Designing a minibinder for a bacterial RNA 2',3'-cyclic phosphodiesterase

A surface that mixes charged side chains, nonpolar patches and exposed backbone poses a chemical problem: a binder must displace water without leaving polar groups unpaired. Such a site spans the strands and loops of our target, an RNA 2',3'-cyclic phosphodiesterase from Bacillota. All structures and binding effects here are computational predictions, with no experimental measurement behind them.

Target sequence: MLDANNKRVFVAIEFPEDIKNYLSKIQKSIIEESEKGNFTTKENLHLTLKFIGEVNESDLEKIKICIDKVALEQNNFQLYFNELGQFPRGNKSIVWVGLESNEILNELYSKLEITLEEIGITREERNFKPHITIGRQVIFNKKFNQIVEQINIDKLSIPVDKISLMESTRVNGELKYIPIHVKKFK

Starting binder, 66 residues: MPKFKSFEEFLDALWDSDGSGFTTAQIREYARYFKRQGISDAEVEEFRKLLSQFFDSPAQIDSVLQ

Folding the sequences together gives this model.
């Protein structure tokens, strides 16, 4: 109907600059061991909580209200990176950074799912597997295990004090994730 | 109403999104559509292998494949 007005959106945790700088350093180590890949730009680094898809303006406003409701009940917390991983397909991979198990994050995710379901957004059936994608279509120069053995994941405290509604769009042909609604925790 | 010309094109897009660019409902709809087009046992096993990267249990995978 009005496809040009629809936005492709998801709910995410954005990171402070120092955390994105750290992820970019890890990514650089992977790039140096790769023949090619489509590596995530620093400004696009994020942790997805919920992919929603294409929504109209009316549903977008309802989603913003849900985000506010969930965020206003949430206290600040911290996350920690734990590993590098991949999702292989043929000779290519998606490369990501994983997170230590965190009950507060799982509870936030669950509240978000329940609250969005109240406005008709179907709950996710897959288990929540939090990860930060740093590269897609990656072809490595050597075995992934050999690459990751030489990369230490530092125990950095990752502050989480907000959740964001992100638009997935293209600006001058480049994929951009733009925060269109941001709500700080209490 | 398929966005993809082939099952392989769908699998490539699903994988390239790290599984998070599709809802589970969308994955089921595409699975049903392509199964009606007549996908081979080998294609089903390829799909199962891909789903195992995004779903934790055989029961969840079986549910998508039905």
């Amino acid at each position: 109907m009005l496809d040009a007005n629809n936005k492709r959106v998801f709910v995410a945790i954005e990171f402070p600059e120092d955390i994105k700088n750290y992820l970019s350093k890890i990514q650089k180590s992977i790039i140096e061991e790769s023949e090619k890949g489509n590596f995530t730009t620093k400004e696009n680094l994020h942790l997805t909580l919920k992919f929603i898809g294409e929504v109209n303006e009316s549903d977008l406003e309802k989603i913003k209200i849900c985000i506010d409701k969930v965020a206003l009940e949430q206290n600040n917390f911290q996350l920690y990176f734990n590993e590098l991983g991949q999702f292989p397909r043929g000779n290519k991979s998606i490369v990501w950074v994983g997170l230590e198990s965190n009950e507060i994050l799982n509870e936030l995710y669950s509240k978000l799912e329940i609250t969005l379901e109240e406005i008709g957004i179907t709950r996710e059936e897959r288990n929540f597997k939090p990860h930060i994608t740093i590269g897609r279509q990656v072809i490595f120069n050597k075995k992934f295990n050999q690459i990751v053995e030489q990369i230490n994941i530092d125990k950095l405290s990752i502050p989480v004090d907000k959740i964001s509604l992100m638009e997935s769009t293209r600006v001058n042909g480049e994929l951009k994730y733009i925060p269109i609604h941001v709500k700080k925790f209490k | 109403m398929p966005k993809f010309k082939s099952f392989e094109e769908f699998l490539d897009a699903l994988w390239d999104s790290d599984g998070s660019g599709f809802t589970t409902a969308q994955i089921r709809e595409y699975a049903r559509y392509f199964k009606r087009q007549g996908i081979s046992d080998a294609e089903v096993e390829e799909f199962r292998k891909l789903l195992s990267q995004f779903f934790d249990s055989p029961a969840q995978i079986d549910s998508v494949l039905q």

Each candidate makes one or more swaps in the best binder so far, the incumbent, and is compared with it.

The first candidate, F22M, leaves predicted affinity about level. Binder loop residue Phe22 hydrogen-bonds to target Arg126 through its backbone, and methionine does the same, which may explain the tolerance. New contacts elsewhere bring no clear benefit, so the starting design remains the incumbent.

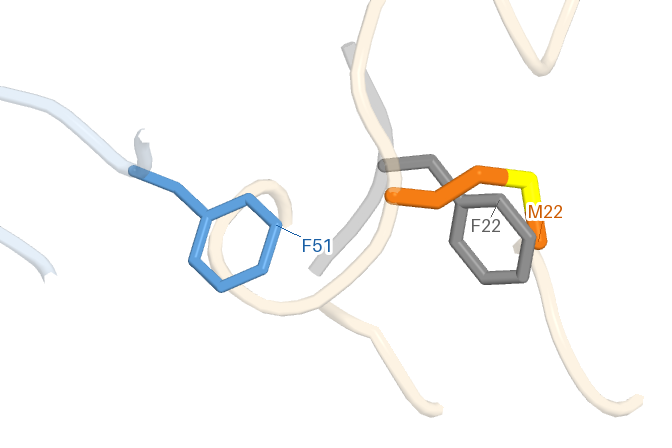
F22M beside target Phe51, with the old side chain gray, the new one orange and the target blue. Each close-up shows one of several predicted models, with close polar atoms joined by dashes; some don't hold up in repeat predictions, and the text doesn't count them.

With L11Y, in helix 1, predicted affinity falls. Leucine only grazes target Arg89, whereas tyrosine packs against it. However, binder Asp18 loses its salt bridge to target Arg136, and binder Gln53 its hydrogen bond to the backbone of target Pro88. The bulkier ring may gain its contact by shifting others.

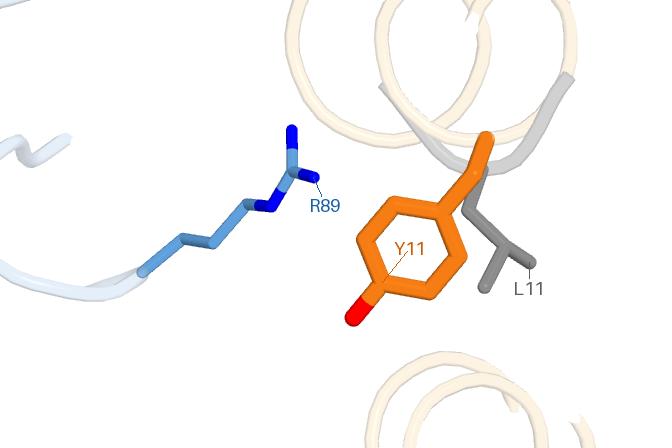
L11Y with target Arg89.

W15L, also in helix 1, is computed to be unfavorable. Binder Trp15 hydrogen-bonds to the backbone of target Phe87 and lies against Arg89, Lys92, Ser93, Ile94 and Gln137. Leucine reaches only Phe87, Arg89 and Ile94. It probably suffers from having neither the indole's breadth nor its NH donor.

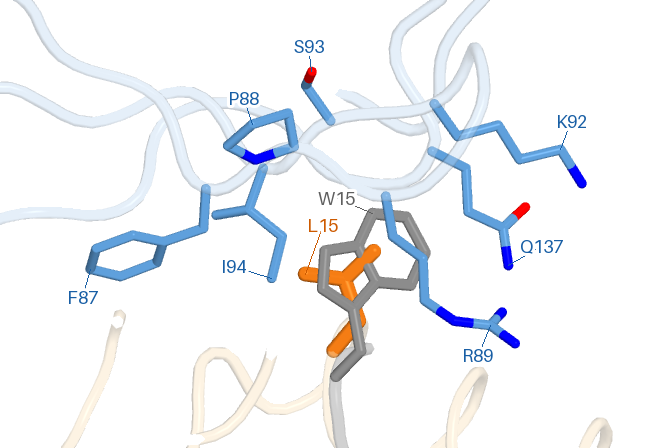
W15L among target Phe87, Arg89, Lys92, Ser93, Ile94 and Gln137.

Predicted affinity rises with F7L, and this candidate becomes the incumbent. Neither side chain at this helix 1 position makes a lasting contact with the target, so the contacts do not explain the gain.

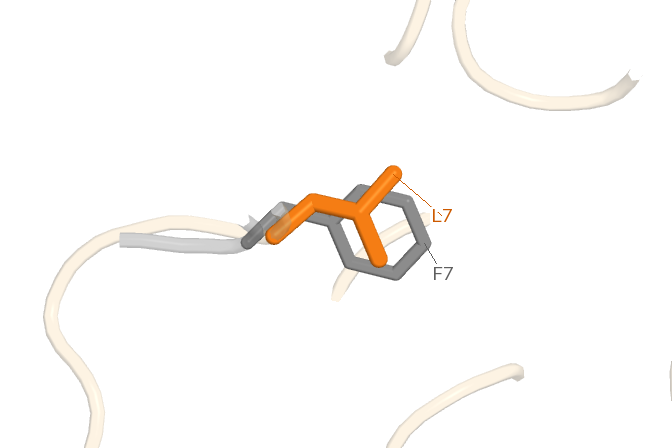
F7L, with no target residue near enough to draw.

D18V, in the loop after helix 1, is expected to reduce affinity. Binder Asp18 hydrogen-bonds to target Thr133 and forms a salt bridge with Arg136. Valine keeps the packing against target Phe87 and Ile94 and adds His131, but nonpolar contact apparently cannot replace a well-paired carboxylate.

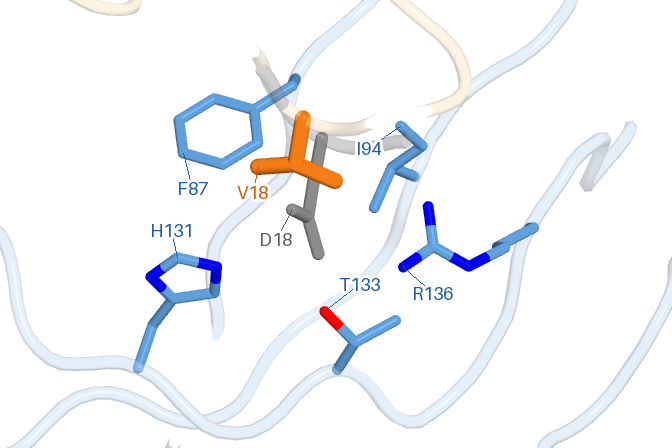
D18V with target Phe87, Ile94, His131, Thr133 and Arg136.

For W15V, predicted affinity is much lower. Valine retains only target Arg89 from tryptophan's broad footprint, and the hydrogen bond to Phe87 disappears. Binder Glu8 also loses its salt bridge to target Arg89, and binder Asp16 its hydrogen bond to target Gln137, suggesting that the indole helps seat the whole helix.

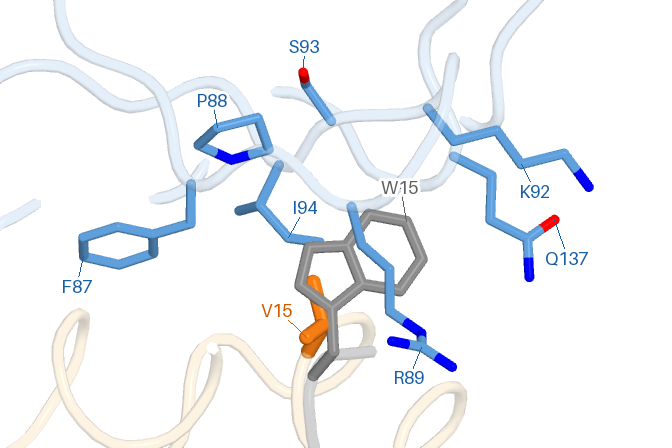
W15V with target Phe87, Arg89, Ile94 and Gln137.

L50K, in helix 3, is computed to be strongly unfavorable. Binder Leu50 lightly brushes target Arg89, so lysine might bring like charges together or disturb the binder's own packing. The candidate cannot be placed reliably on the target, which leaves both ideas untested.

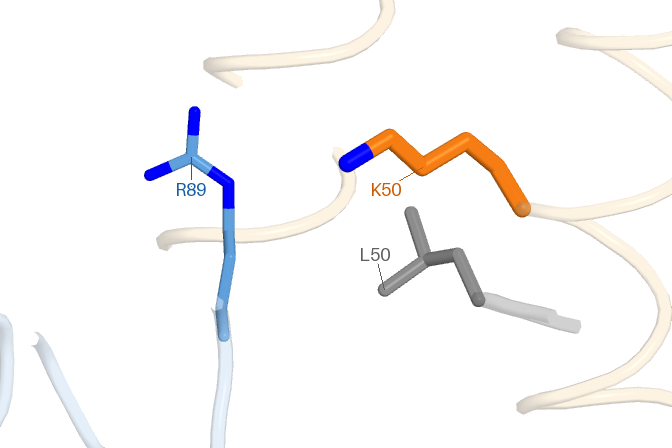
L50K near target Arg89.

With L11S+D18P+I27L, predicted affinity falls sharply, and again no trustworthy bound structure emerges. In the incumbent, Leu11 and Ile27 only skim target Arg89 and Arg126, respectively. Proline removes the carboxylate of binder Asp18 and constrains the loop, a plausible cost, but the three effects cannot be separated.

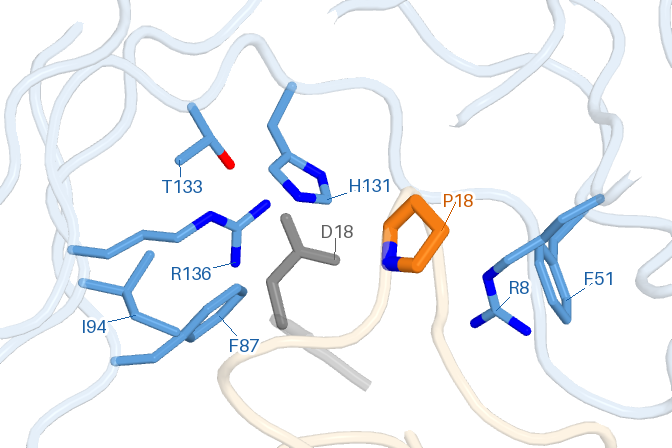
D18P laid onto the earlier design's pose, with target Phe87, Ile94, Thr133 and Arg136.

W15M is expected to reduce affinity greatly. Flexible methionine still covers target Phe87, Pro88, Arg89 and Ile94, but misses Lys92, Ser93 and Gln137 and lacks the hydrogen bond to the Phe87 backbone. Length and hydrophobicity seem insufficient here.

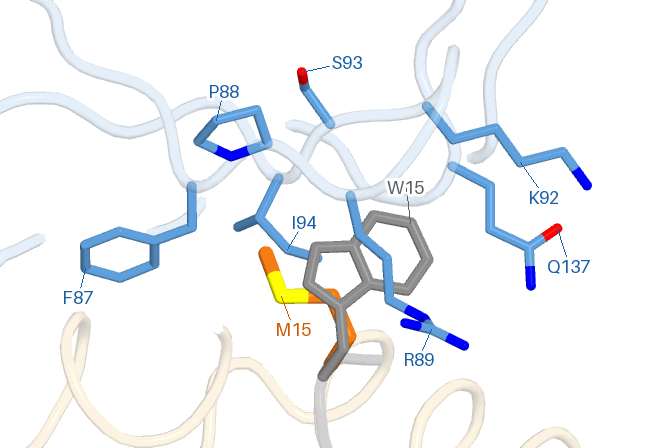
W15M with target Phe87, Pro88, Arg89 and Ile94.

Predicted affinity is far lower for W15I. Isoleucine touches just Phe87 and Arg89 of the target, and binder Glu8 again loses its salt bridge. Like valine, it branches close to the backbone and presumably cannot spread over the strands as a flat ring does.

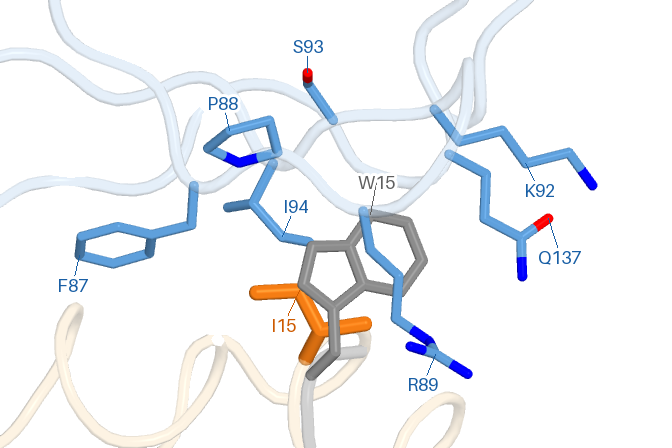
W15I with target Phe87, Arg89, Ile94 and Gln137.

R28K, in helix 2, is computed to be roughly neutral. Lysine preserves arginine's salt bridge to target Glu125, so the positive charge appears to matter more than the group carrying it. The incumbent keeps Arg28.

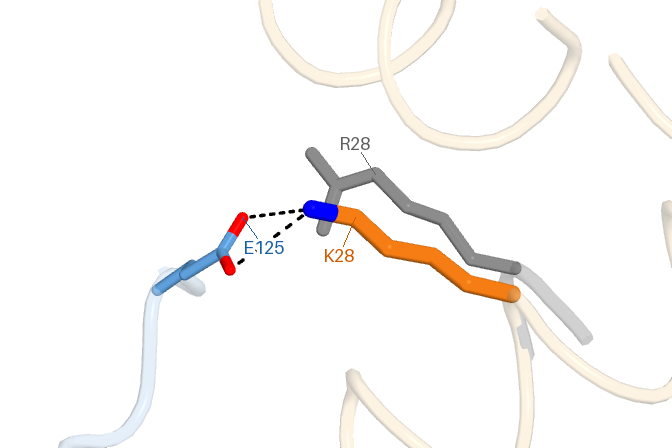
R28K with target Glu125.

G21A, in the loop after helix 1, is computed to be favorable and is carried forward with F7L. Glycine scarcely reaches target Arg8 and Phe51, while alanine packs against Phe51. A methyl group on an aromatic ring buries nonpolar surface with little bulk, a likely source of the gain. Binder Thr24 also acquires a backbone hydrogen bond to target Glu124.

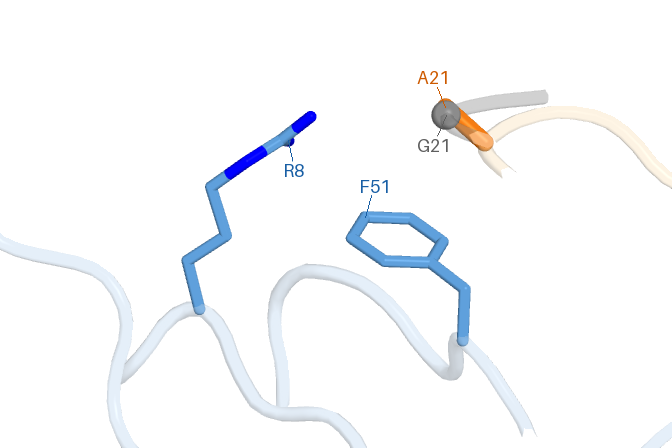
G21A with target Arg8 and Phe51.

For D12L+D56F+Q60Y, predicted affinity falls steeply. In binder helix 1, Leu12 gives up the salt bridge to target Arg89. In the loop before helix 4, Phe56 trades a hydrogen bond to target Asn127 and a salt bridge to Lys129 for packing against Glu125 and Arg126. Binder Tyr60 also leans on Glu125. The added packing seems a poor exchange for the charge pairs, though no single swap can be blamed.

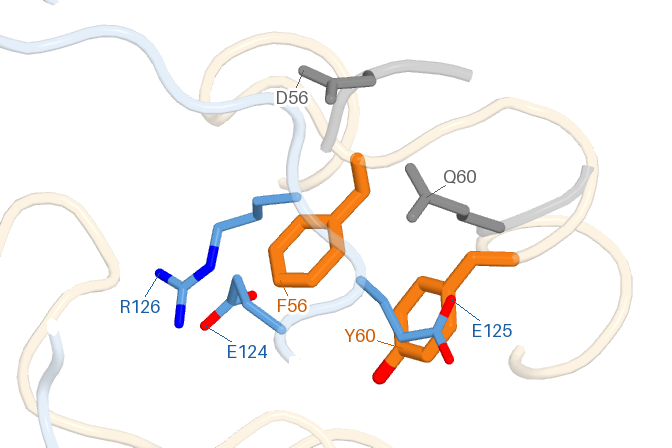
D56F+Q60Y with target Glu124, Glu125 and Arg126, the old binder laid onto the new pose.

F55Y, in that same loop, is expected to reduce affinity. Either ring rests against target Arg126, but binder Thr24 loses a hydrogen bond to that arginine. The contacts do not otherwise explain the cost of the added hydroxyl.

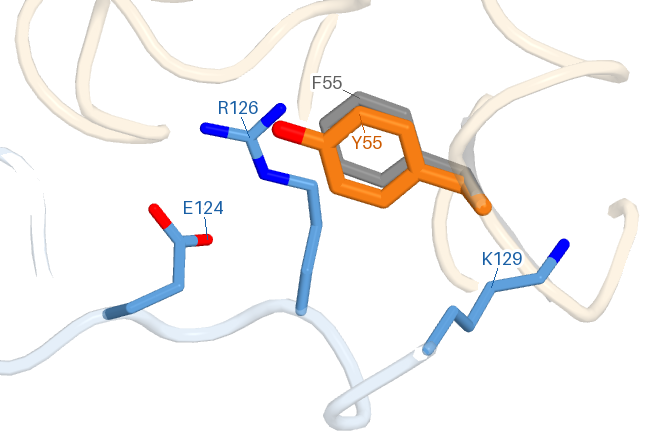
F55Y with target Glu124, Arg126 and Lys129.

S20L+F55Y+Q60E is expected to enhance affinity, and all three swaps enter the incumbent. Binder loop residue Ser20 hardly meets target Phe51, whereas Leu20 packs against Thr48. Binder Tyr55 stays on target Arg126, and Glu60 in helix 4 gives up glutamine's faint contact with target Glu125. Since F55Y alone is computed to be unfavorable, the gain probably comes from the other swaps or the combination. Leucine's new packing is a plausible cause, but no candidate isolates it.

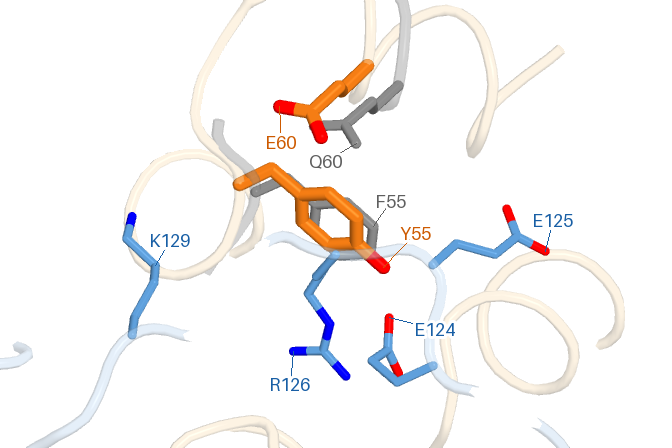
F55Y+Q60E with target Glu124, Glu125, Arg126 and Lys129.

With W15V+S17Y+D56V, predicted affinity is far lower. Binder Val15 reaches only target Arg89 and Ile94, and binder Tyr17 exchanges a glancing contact with target Arg136 for one with Arg8. Binder Val56 meets target Arg126 but abandons the polar links to Asn127 and Lys129. W15V's earlier result suggests it could account for much of the loss.

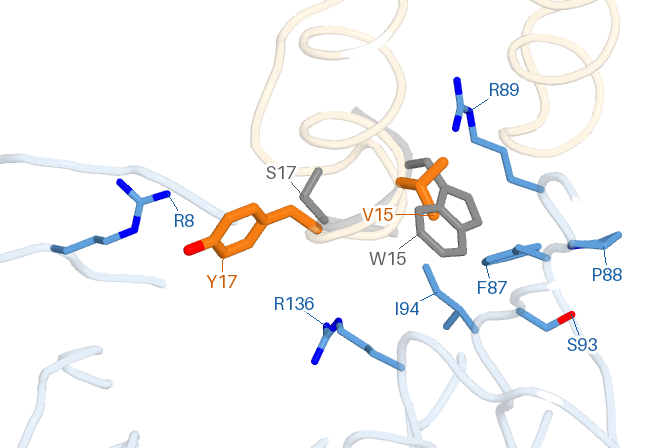
W15V+S17Y with target Arg8, Phe87, Arg89, Ile94 and Arg136.

D18I+E46A+D56E is computed to be highly unfavorable. Binder Ile18 packs against the target but loses aspartate's polar bonds to His131, Thr133 and Arg136. In binder helix 3, Ala46 cannot keep the salt bridge to target Arg89. Binder Glu56 retains its charge yet merely touches target Asn127 and no longer pairs with Lys129, so length may matter too. Any of these losses could contribute.

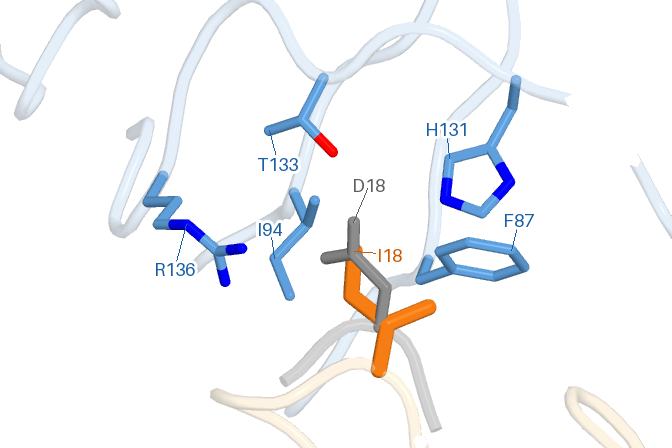
D18I with target Phe87, Ile94, His131, Thr133 and Arg136.

The best design overall is F7L+S20L+G21A+F55Y+Q60E. Its predicted affinity is much higher than the starting binder's, and its interface is modelled with confidence.

Final binder: MPKFKSLEEFLDALWDSDGLAFTTAQIREYARYFKRQGISDAEVEEFRKLLSQFYDSPAEIDSVLQ

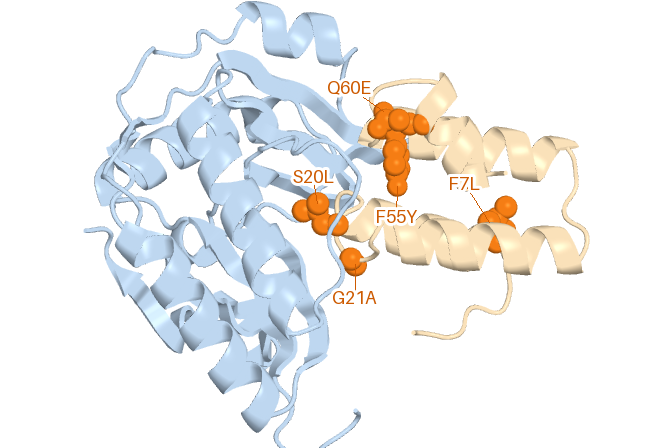
The final complex, with the target pale blue, the binder pale orange and side chains that differ from the start as orange spheres.

The predictions favor a binder anchored by Trp15, whose broad ring covers the target's strands and hydrogen-bonds to the Phe87 backbone, and by Asp18, whose short acidic side chain engages target His131, Thr133 and Arg136. Around these they favor complementary charges: binder Glu8, Asp12 and Glu46 facing target Arg89, binder Asp56 facing target Lys129, and arginine or lysine at binder position 28 facing target Glu125. The case for those surrounding acids rests on modelled contacts and combined swaps only.

Room for predicted gains appears in the loop after helix 1, where the binder's backbone holds target Arg126 while Ala21, and possibly Leu20, add useful nonpolar contact with target Phe51 and Thr48. The predictions argue against smaller nonpolar residues at binder position 15, nonpolar residues at 18, tyrosine at 11, lysine at 50 and tyrosine at 55 on its own, and against trading paired charges for hydrophobic bulk.